The target is an ATP-grasp domain-containing protein from Hyphomicrobiales.

Target sequence: MAQSDFVRYSGGMTQDQDIPNNVKRAVEKVLRDRLGPAGFSGADIRADRDVDGDPILLVDVNYNFVDRPISSKITFGLPTEVRKALISLGESRFPQIRHHFNEQQKIAS

Starting minibinder sequence: SEEFTLERDGEEVTVSLSELVLAVRKALKTGKPAIVPARDSSGKPRALKIYPPEDEEEREDTLSYTLRELRKYLANALRNEEPPSVEIEVVDV

A model of the two together, with the target as the first chain:
């Protein structure tokens, strides 16, 4: 039976995969390269909307325990580097980065 | 309009996000520091001095942001204590 010609591109893929894997890997690479010295352990990257309703990539960054403050030099310009990587892959959503530091890691001003 | 309270060197000042966005964009476009009004916790007038990055590539990259993107960038930086690409100094008026 050739009734499967309607194999629709799975709507579930559109709903279930909001972010291509190459985009996730590129973001993780930027984060690991920059935040490795700070104890970077991984990131959760999700499609979301900001307070204005604009689509964003919400990037929750996690760290291994580190018993010292993180230097502002490590995170300086990080969102811009992430955005550049996204644009190079055709991803137009803005990266909103949230750092989940432990108490001792808080960025020294 | 949305306001943010910043802490710099033990000083707490409040600034309008919309005014900060425009000052940052001006500093990036001109390559020179820009001034934005602020106030301390007692309501005394202060200001923020916004220094653009010295690196031309970084300045151009940040200039490629739309105003809407720049607003998101700055709001996120201020909420998450993540430093933006610009330096911000509290100054007297």
């Amino acid at each position: 039976m050739a009734q499967s010609d309607f194999v629709r591109y799975s709507g579930g893929m559109t709903q279930d995969q909001d972010i291509p894997n190459n985009v996730k890997r590129a973001v993780e690479k930027v984060l690991r390269d920059r935040l490795g010295p700070a104890g970077f352990s991984g990131a959760d990257i999700r499609a979301d909307r900001d307070v204005d309703g604009d689509p964003i990539l919400l990037v929750d960054v996690n760290y291994n325990f580190v018993d010292r403050p993180i230097s502002s030099k490590i995170t300086f310009g990080l969102p811009t580097e992430v955005r550049k990587a996204l644009i190079s892959l055709g991803e137009s959503r803005f990266p909103q980065i949230r750092h989940h530091f432990n108490e001792q890691q808080k960025i020294a001003s | 309009s949305e306001e943010f309270t910043l802490e710099r060197d033990g000083e707490e000042v409040t600034v309008s996000l919309s005014e900060l966005v425009l000052a940052v964009r001006k500093a990036l476009k001109t390559g020179k520091p820009a001034i934005v009004p602020a106030r301390d916790s007692s309501g005394k007038p202060r200001a923020l001095k916004i220094y653009p990055p010295e690196d031309e590539e970084e300045r151009e990259d940040t200039l490629s942001y739309t105003l809407r993107e720049l607003r998101k960038y700055l709001a996120n930086a201020l909420r998450n204590e993540e430093p933006p690409s610009v330096e911000i100094e509290v100054v007297d008026v």

None of these binders has been made or assayed, so every structure and outcome here is computed rather than measured.

## Trial 1: E57->A and R68->E

With E57->A and R68->E in the binder, predicted binding is much weaker. In the starting design, E57 in helix 2 forms a salt bridge with target K84, and R68 in helix 3 forms one with target D54. Alanine removes the first charge, and glutamate reverses the second. The variant has no reliable pose, and either mutation could be responsible. The starting sequence remains the working design.

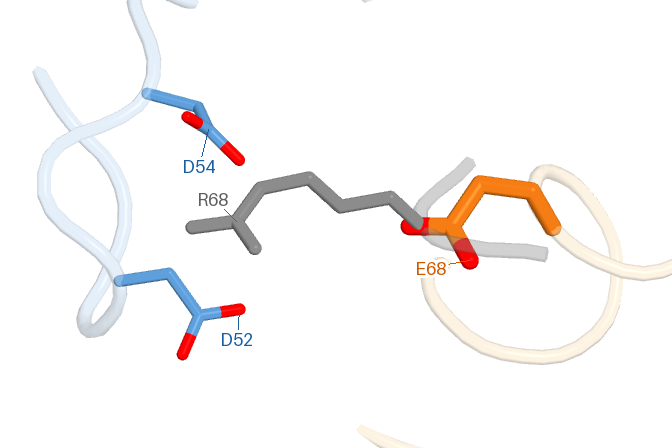
R68->E near target D52 and D54, with the old side chain in gray, the new one in orange and target residues in blue. These views use one predicted model apiece and draw its polar contacts as dashes; the text follows the consensus of the predictions, so the two can differ.

## Trial 2: K72->E

K72->E is strongly disfavored by the calculation. This helix 3 lysine pairs with target D50 and D54 and lies against target F94. The model cannot place the variant with confidence, but the likely cause is repulsion from bringing another carboxylate up to the aspartates.

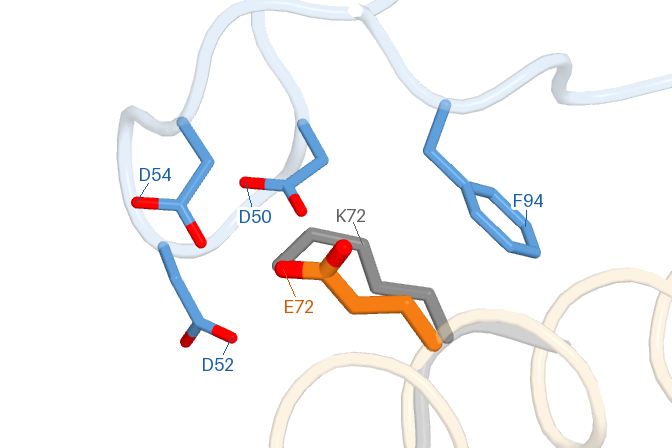
K72->E, overlaid on the earlier pose, with target D50, D52, D54 and F94.

## Trial 3: E57->N and E69->I

The variant with E57->N and E69->I comes out far behind in the prediction. Binder E69, in helix 3, makes a salt bridge to target R83 and rests on target F94. Isoleucine cannot form that bridge, and asparagine at 57 has no charge to offer target K84. Both losses may matter, though no dependable pose emerges to show it.

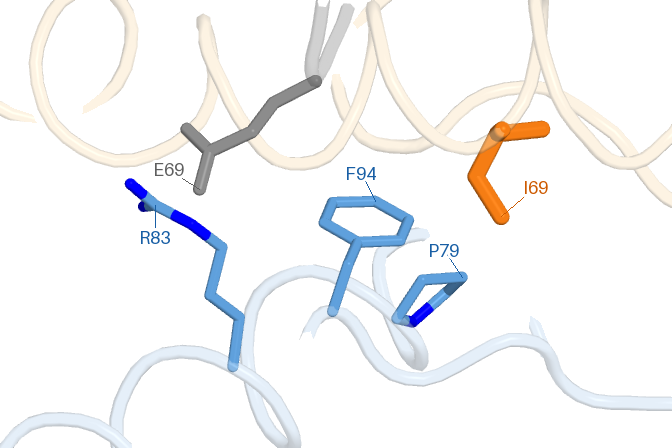
E69->I, overlaid on the earlier pose, with target P79, R83 and F94.

## Trial 4: T62->L

T62->L improves predicted binding. In helix 2, both the threonine and the leucine only graze target T80, and elsewhere binder Y73 loses its contact with target F94. A larger nonpolar side chain that suits a helix better may steady this segment, but the contacts do not explain the gain. L62 enters the working design.

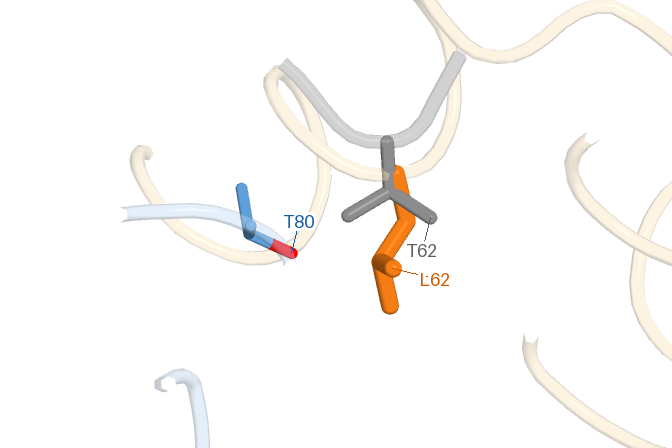
T62->L beside target T80.

## Trial 5: Y65->R and R71->K

Together, Y65->R and R71->K are far inferior by the score. Binder Y65, in the loop between helices 2 and 3, hydrogen-bonds to target T80 and lays its ring against T80, R83 and F94. Binder R71 only brushes target D52. No trustworthy pose is found. The likelier cause is R65, which trades the ring for a positive charge beside target R83, but the pair is not separated.

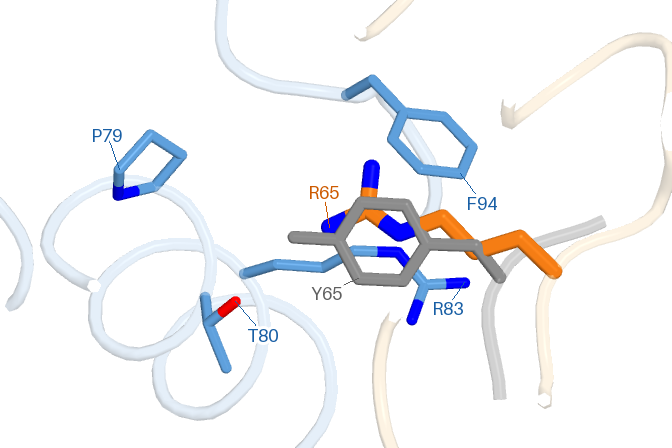
Y65->R among target P79, T80, R83 and F94.

## Trial 6: Y65->N

On its own, Y65->N sharply reduces predicted binding and leaves the pose uncertain. Asparagine can hydrogen-bond, but it is short and polar. It probably cannot cover the surface that the tyrosine ring occupies between target T80, R83 and F94.

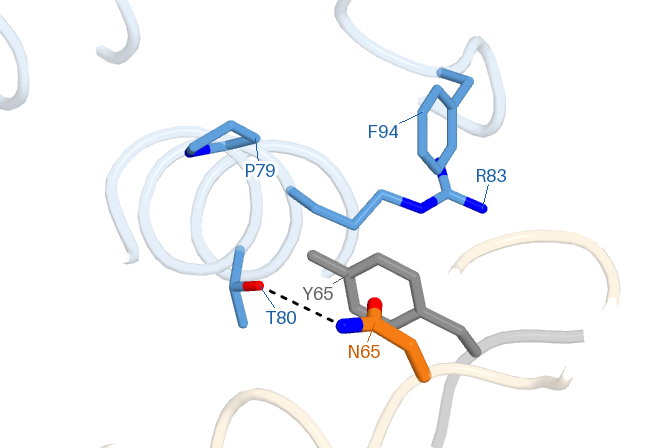
Y65->N with target P79, T80, R83 and F94.

## Trial 7: E58->N and R71->I

The calculation heavily disfavors E58->N with R71->I. Binder E58 in helix 2 lies at the fringe of target G77, and R71 in helix 3 at the fringe of target D52. Such faint contacts do not explain why the variant has no convincing pose. Both new residues suit a helix less well than the old ones, which might contribute.

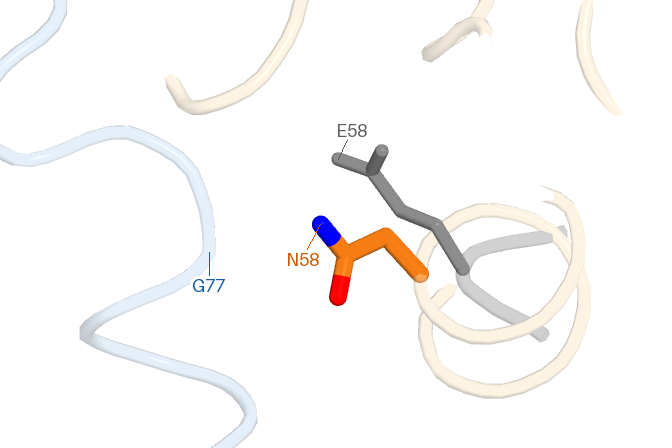
E58->N near target G77.

## Trial 8: Y65->N and N76->M

Predicted binding is much weaker with Y65->N and N76->M, and the binder cannot be placed reliably. N76, in helix 3, sits against Q96 on a target strand. Since Y65->N alone has a similar effect, this trial shows only that methionine at 76 does not make up for losing the ring.

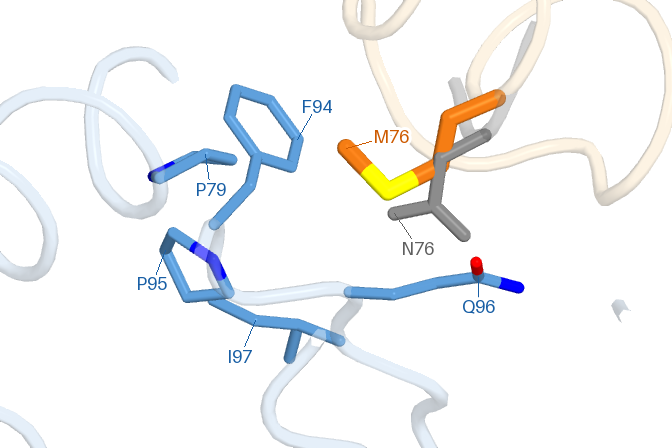
N76->M with target P79, F94, P95, Q96 and I97.

## Trial 9: D61->I

D61->I puts the design far behind in the prediction. The helix 2 aspartate touches target T80 and forms a salt bridge with target K84. Isoleucine gives up that bridge and brings a nonpolar, beta-branched side chain to a polar spot. Its shape may matter as much as the lost charge, but there is no secure pose to check.

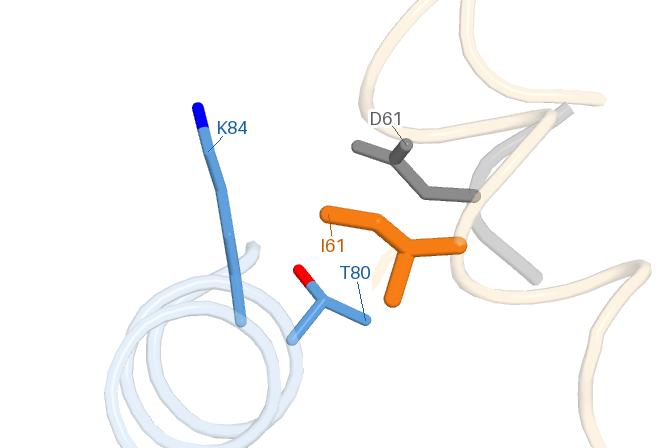
D61->I beside target T80 and K84.

## Trial 10: D61->N and N76->W

The combination of D61->N and N76->W is far superior by the score. Where binder N76 leans only on target Q96, tryptophan spreads across target L58, Q96, I97 and R98 and hydrogen-bonds to the I97 backbone. Binder N61 stays against target T80 but gives up the salt bridge to K84. Elsewhere, binder Y73 regains target F94, and binder S64 loses a hydrogen bond to target R83.

The broad indole ring covering the target's strands is the most plausible source of the gain, although neither mutation is tried alone. Both join the working design.

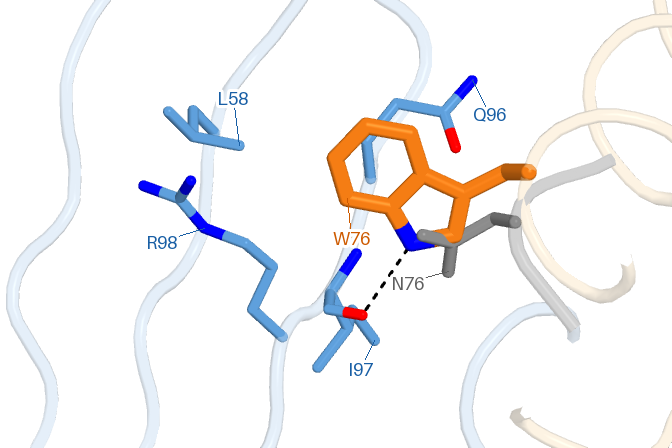
N76->W against target L58, Q96, I97 and R98.

## Trial 11: I35->V and Y65->F

With I35->V and Y65->F, predicted binding is stronger. Binder position 35, in strand 3, has no lasting contact with the target before or after. By this stage Y65 no longer hydrogen-bonds to target T80, and phenylalanine keeps the same contacts with T80, R83 and F94, so the hydroxyl appears dispensable.

Binder D55 and E58 now reach target F76, and binder S64 gains a backbone hydrogen bond to target R83. Meanwhile binder P83 leaves target F76, and binder S85 loses its bond to the target G77 backbone. The gain cannot be assigned to either mutation, and both are carried forward.

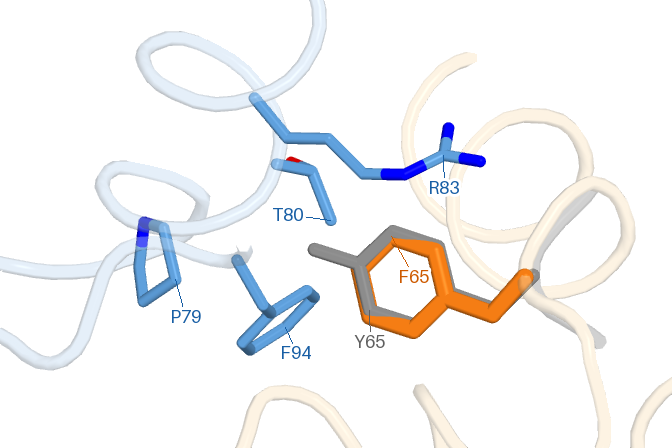
Y65->F among target P79, T80, R83 and F94.

## Trial 12: F65->Q

F65->Q greatly reduces predicted binding, and no clear pose remains. Glutamine reaches farther than asparagine, but it is flexible and polar. It presumably cannot replace the flat, nonpolar face that phenylalanine presents to target T80, R83 and F94.

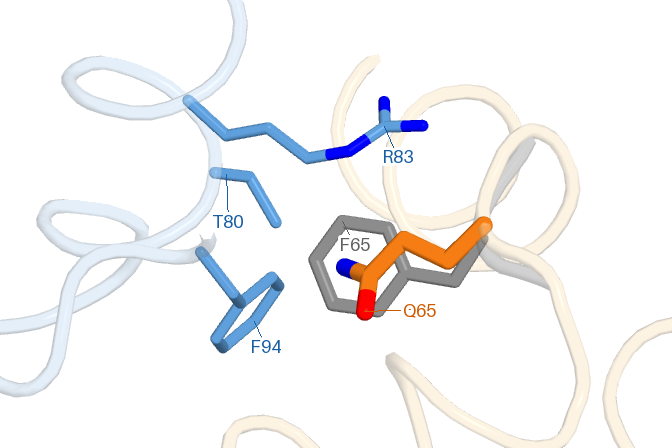
F65->Q, overlaid on the earlier pose, with target T80, R83 and F94.

## Trial 13: F65->L and Y73->H

F65->L with Y73->H is strongly disfavored by the calculation. Binder L65 still meets target R83 and F94 but misses T80. In helix 3, H73 keeps target P79 and loses F94. Binder D55 and E58 leave target F76, and binder S64 loses its backbone bond to target R83. New contacts from binder K72 to target D52 and binder P83 to target F76 do not compensate. The smaller side chains seem to underfill this patch, though their separate effects are unknown.

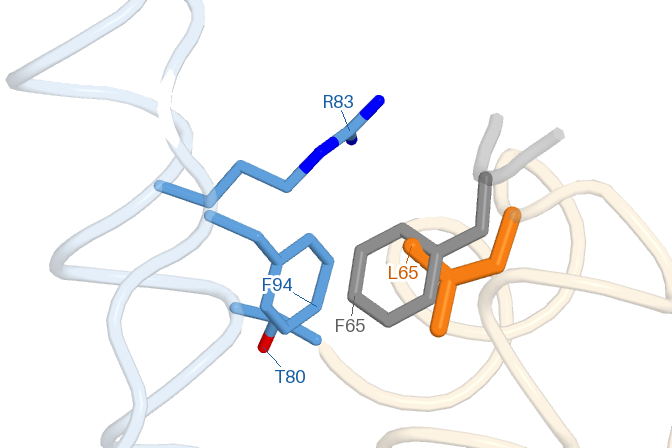
F65->L with target T80, R83 and F94.

## Trial 14: E57->D and N61->Q

The pair E57->D and N61->Q comes out far behind in the prediction. Locally little is lost: binder D57 keeps the salt bridge to target K84, and Q61 touches K84 as well as T80. Binder K72 also gains a bridge to target D52. However, binder D55 and E58 lose target F76, and binder S64 loses its backbone bond to target R83. The altered side-chain lengths may shift how helix 2 sits.

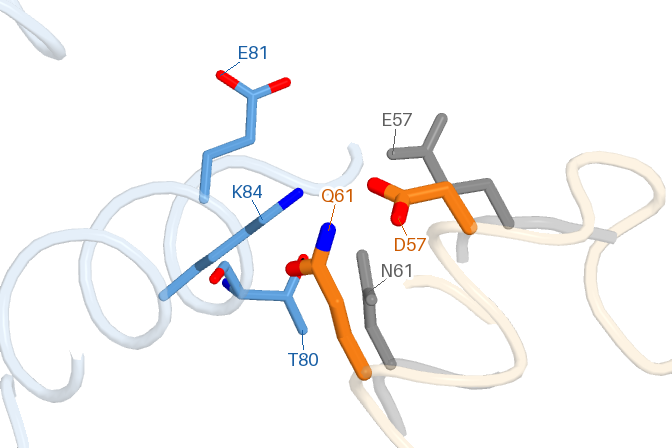
E57->D and N61->Q with target T80, E81 and K84.

## Trial 15: N61->T and E82->Q

By the score, N61->T with E82->Q is far inferior. Binder N61 rests on target T80, while E82, in a binder loop, only skims target T75 and H99. The variant's placement is unreliable. Threonine is beta-branched like the isoleucine tried at 61, which hints at a shape problem, but E82->Q may also contribute.

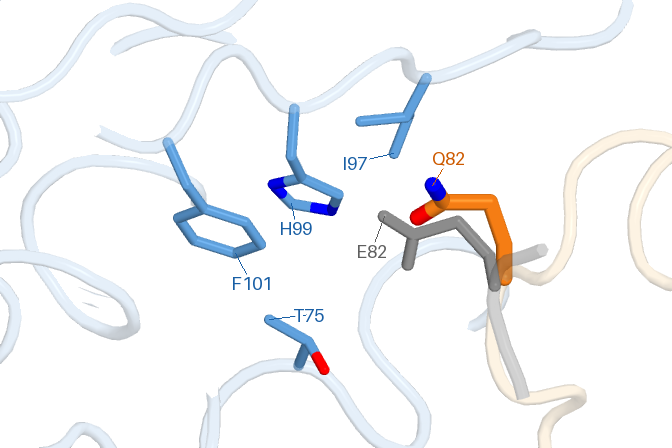
E82->Q near target T75, I97, H99 and F101.

## Trial 16: E57->I and L62->V

Predicted binding is much weaker after E57->I and L62->V. Binder I57 loses the salt bridge to target K84 and finds no steady replacement. L62 by now sits against target T80, and valine keeps that contact. Binder D55 leaves target F76, while binder K72 leaves target F94 and gains a bridge to D52. The lost charge may be responsible, as may the two beta-branched residues in helix 2.

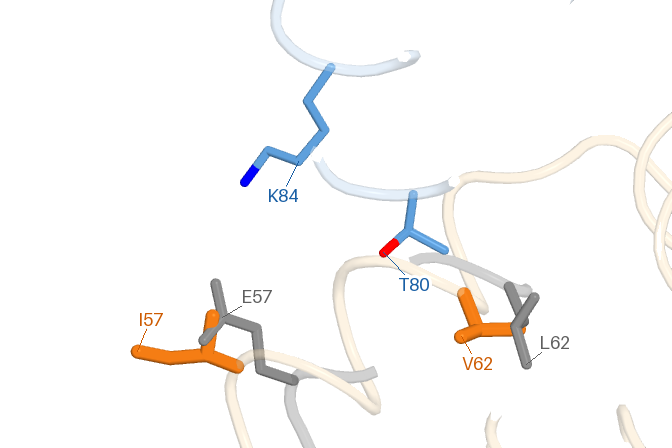
E57->I and L62->V with target T80 and K84.

## Trial 17: N61->R and W76->F

The calculation strongly disfavors N61->R with W76->F and offers no credible pose. Phenylalanine is smaller than tryptophan and lacks the ring NH, so it would be expected to cover less of target L58, Q96, I97 and R98 and could not donate a side-chain hydrogen bond. Arginine at 61 brings a positive charge near target K84. Either change could account for the drop.

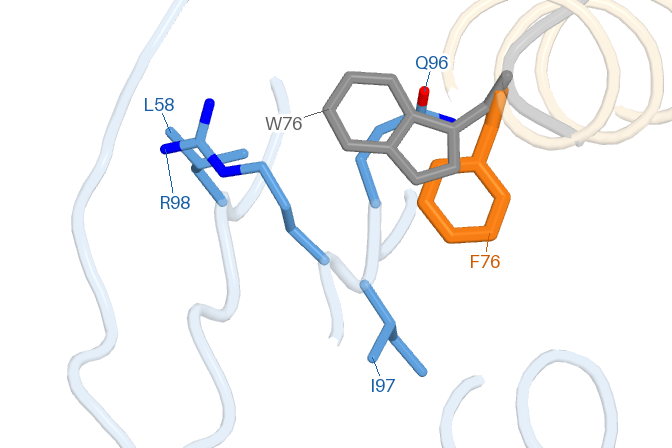
W76->F, overlaid on the earlier pose, with target L58, Q96, I97 and R98.

## Trial 18: E69->S and E87->A

E69->S and E87->A together cause a large reduction in predicted binding, with the pose left in doubt. Serine is uncharged and probably too short to reach target R83 and F94 as glutamate does. Binder E87, in strand 5, has only a glancing contact with target K73. Position 69 is therefore the likelier cause, though it is not isolated.

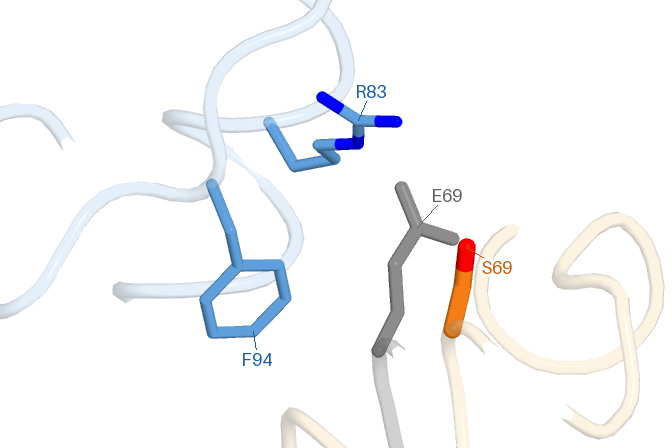
E69->S beside target R83 and F94.

## Trial 19: Y73->Q

With Y73->Q, the design falls far behind in the prediction. Glutamine still touches target P79 and F94, but the surrounding contacts move. Binder D55 loses target F76, E58 loses T80 and K72 loses F94, while binder K72 gains a bridge to target D52 and binder P83 meets target S72. A rigid aromatic ring probably fits the proline and phenylalanine better than a flexible amide does.

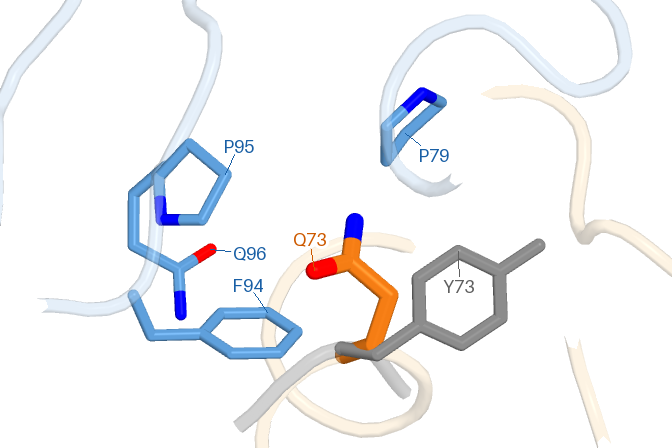
Y73->Q with target P79, F94, P95 and Q96.

## The resulting design

The best design overall is the working design from trial 11, which carries I35->V, D61->N, T62->L, Y65->F and N76->W. Its predicted binding is much stronger than that of the starting design, and its interface is modelled with confidence.

Final sequence: SEEFTLERDGEEVTVSLSELVLAVRKALKTGKPAVVPARDSSGKPRALKIYPPEDEEERENLLSFTLRELRKYLAWALRNEEPPSVEIEVVDV

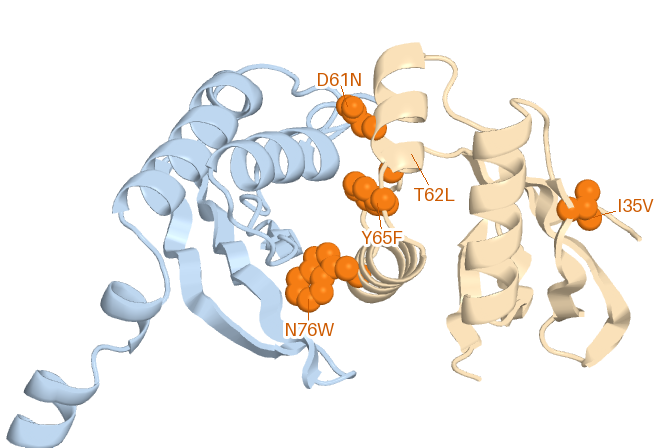
The whole final complex, with the target in pale blue, the binder in pale orange and the side chains that differ from the start as orange spheres.

## What the target wants from a binder

The predictions favor large aromatic side chains at the center of the interface. Binder F65 covers target T80, R83 and F94, Y73 covers P79 and F94, and W76 spans L58 and Q96 to R98 while bonding to the I97 backbone. Position 65 accepts tyrosine or phenylalanine, and every variant with a nonaromatic residue there, or a smaller one at 73, is disfavored. Tryptophan is the best-supported choice at 76, although that position is only ever changed alongside another.

Around these rings, the predictions favor complementary charges: binder K72 against target D50 and D54, R68 against D54, E69 against R83, and E57 against K84. The evidence is most direct for K72, since the others are mutated only in pairs. Along the target helix, the favored design has a small polar asparagine at 61 and a leucine at 62, both against T80. Binder S64 hydrogen-bonds to target R83, and binder D55, E58 and S85 gather around target F76.

The changes to avoid, by these predictions, are reversing or removing those charges, shrinking the aromatic rings, and putting beta-branched residues at 57, 61 or 62. A substitute can keep its local contacts and still be disfavored, so the fit of the whole interface needs checking after each mutation.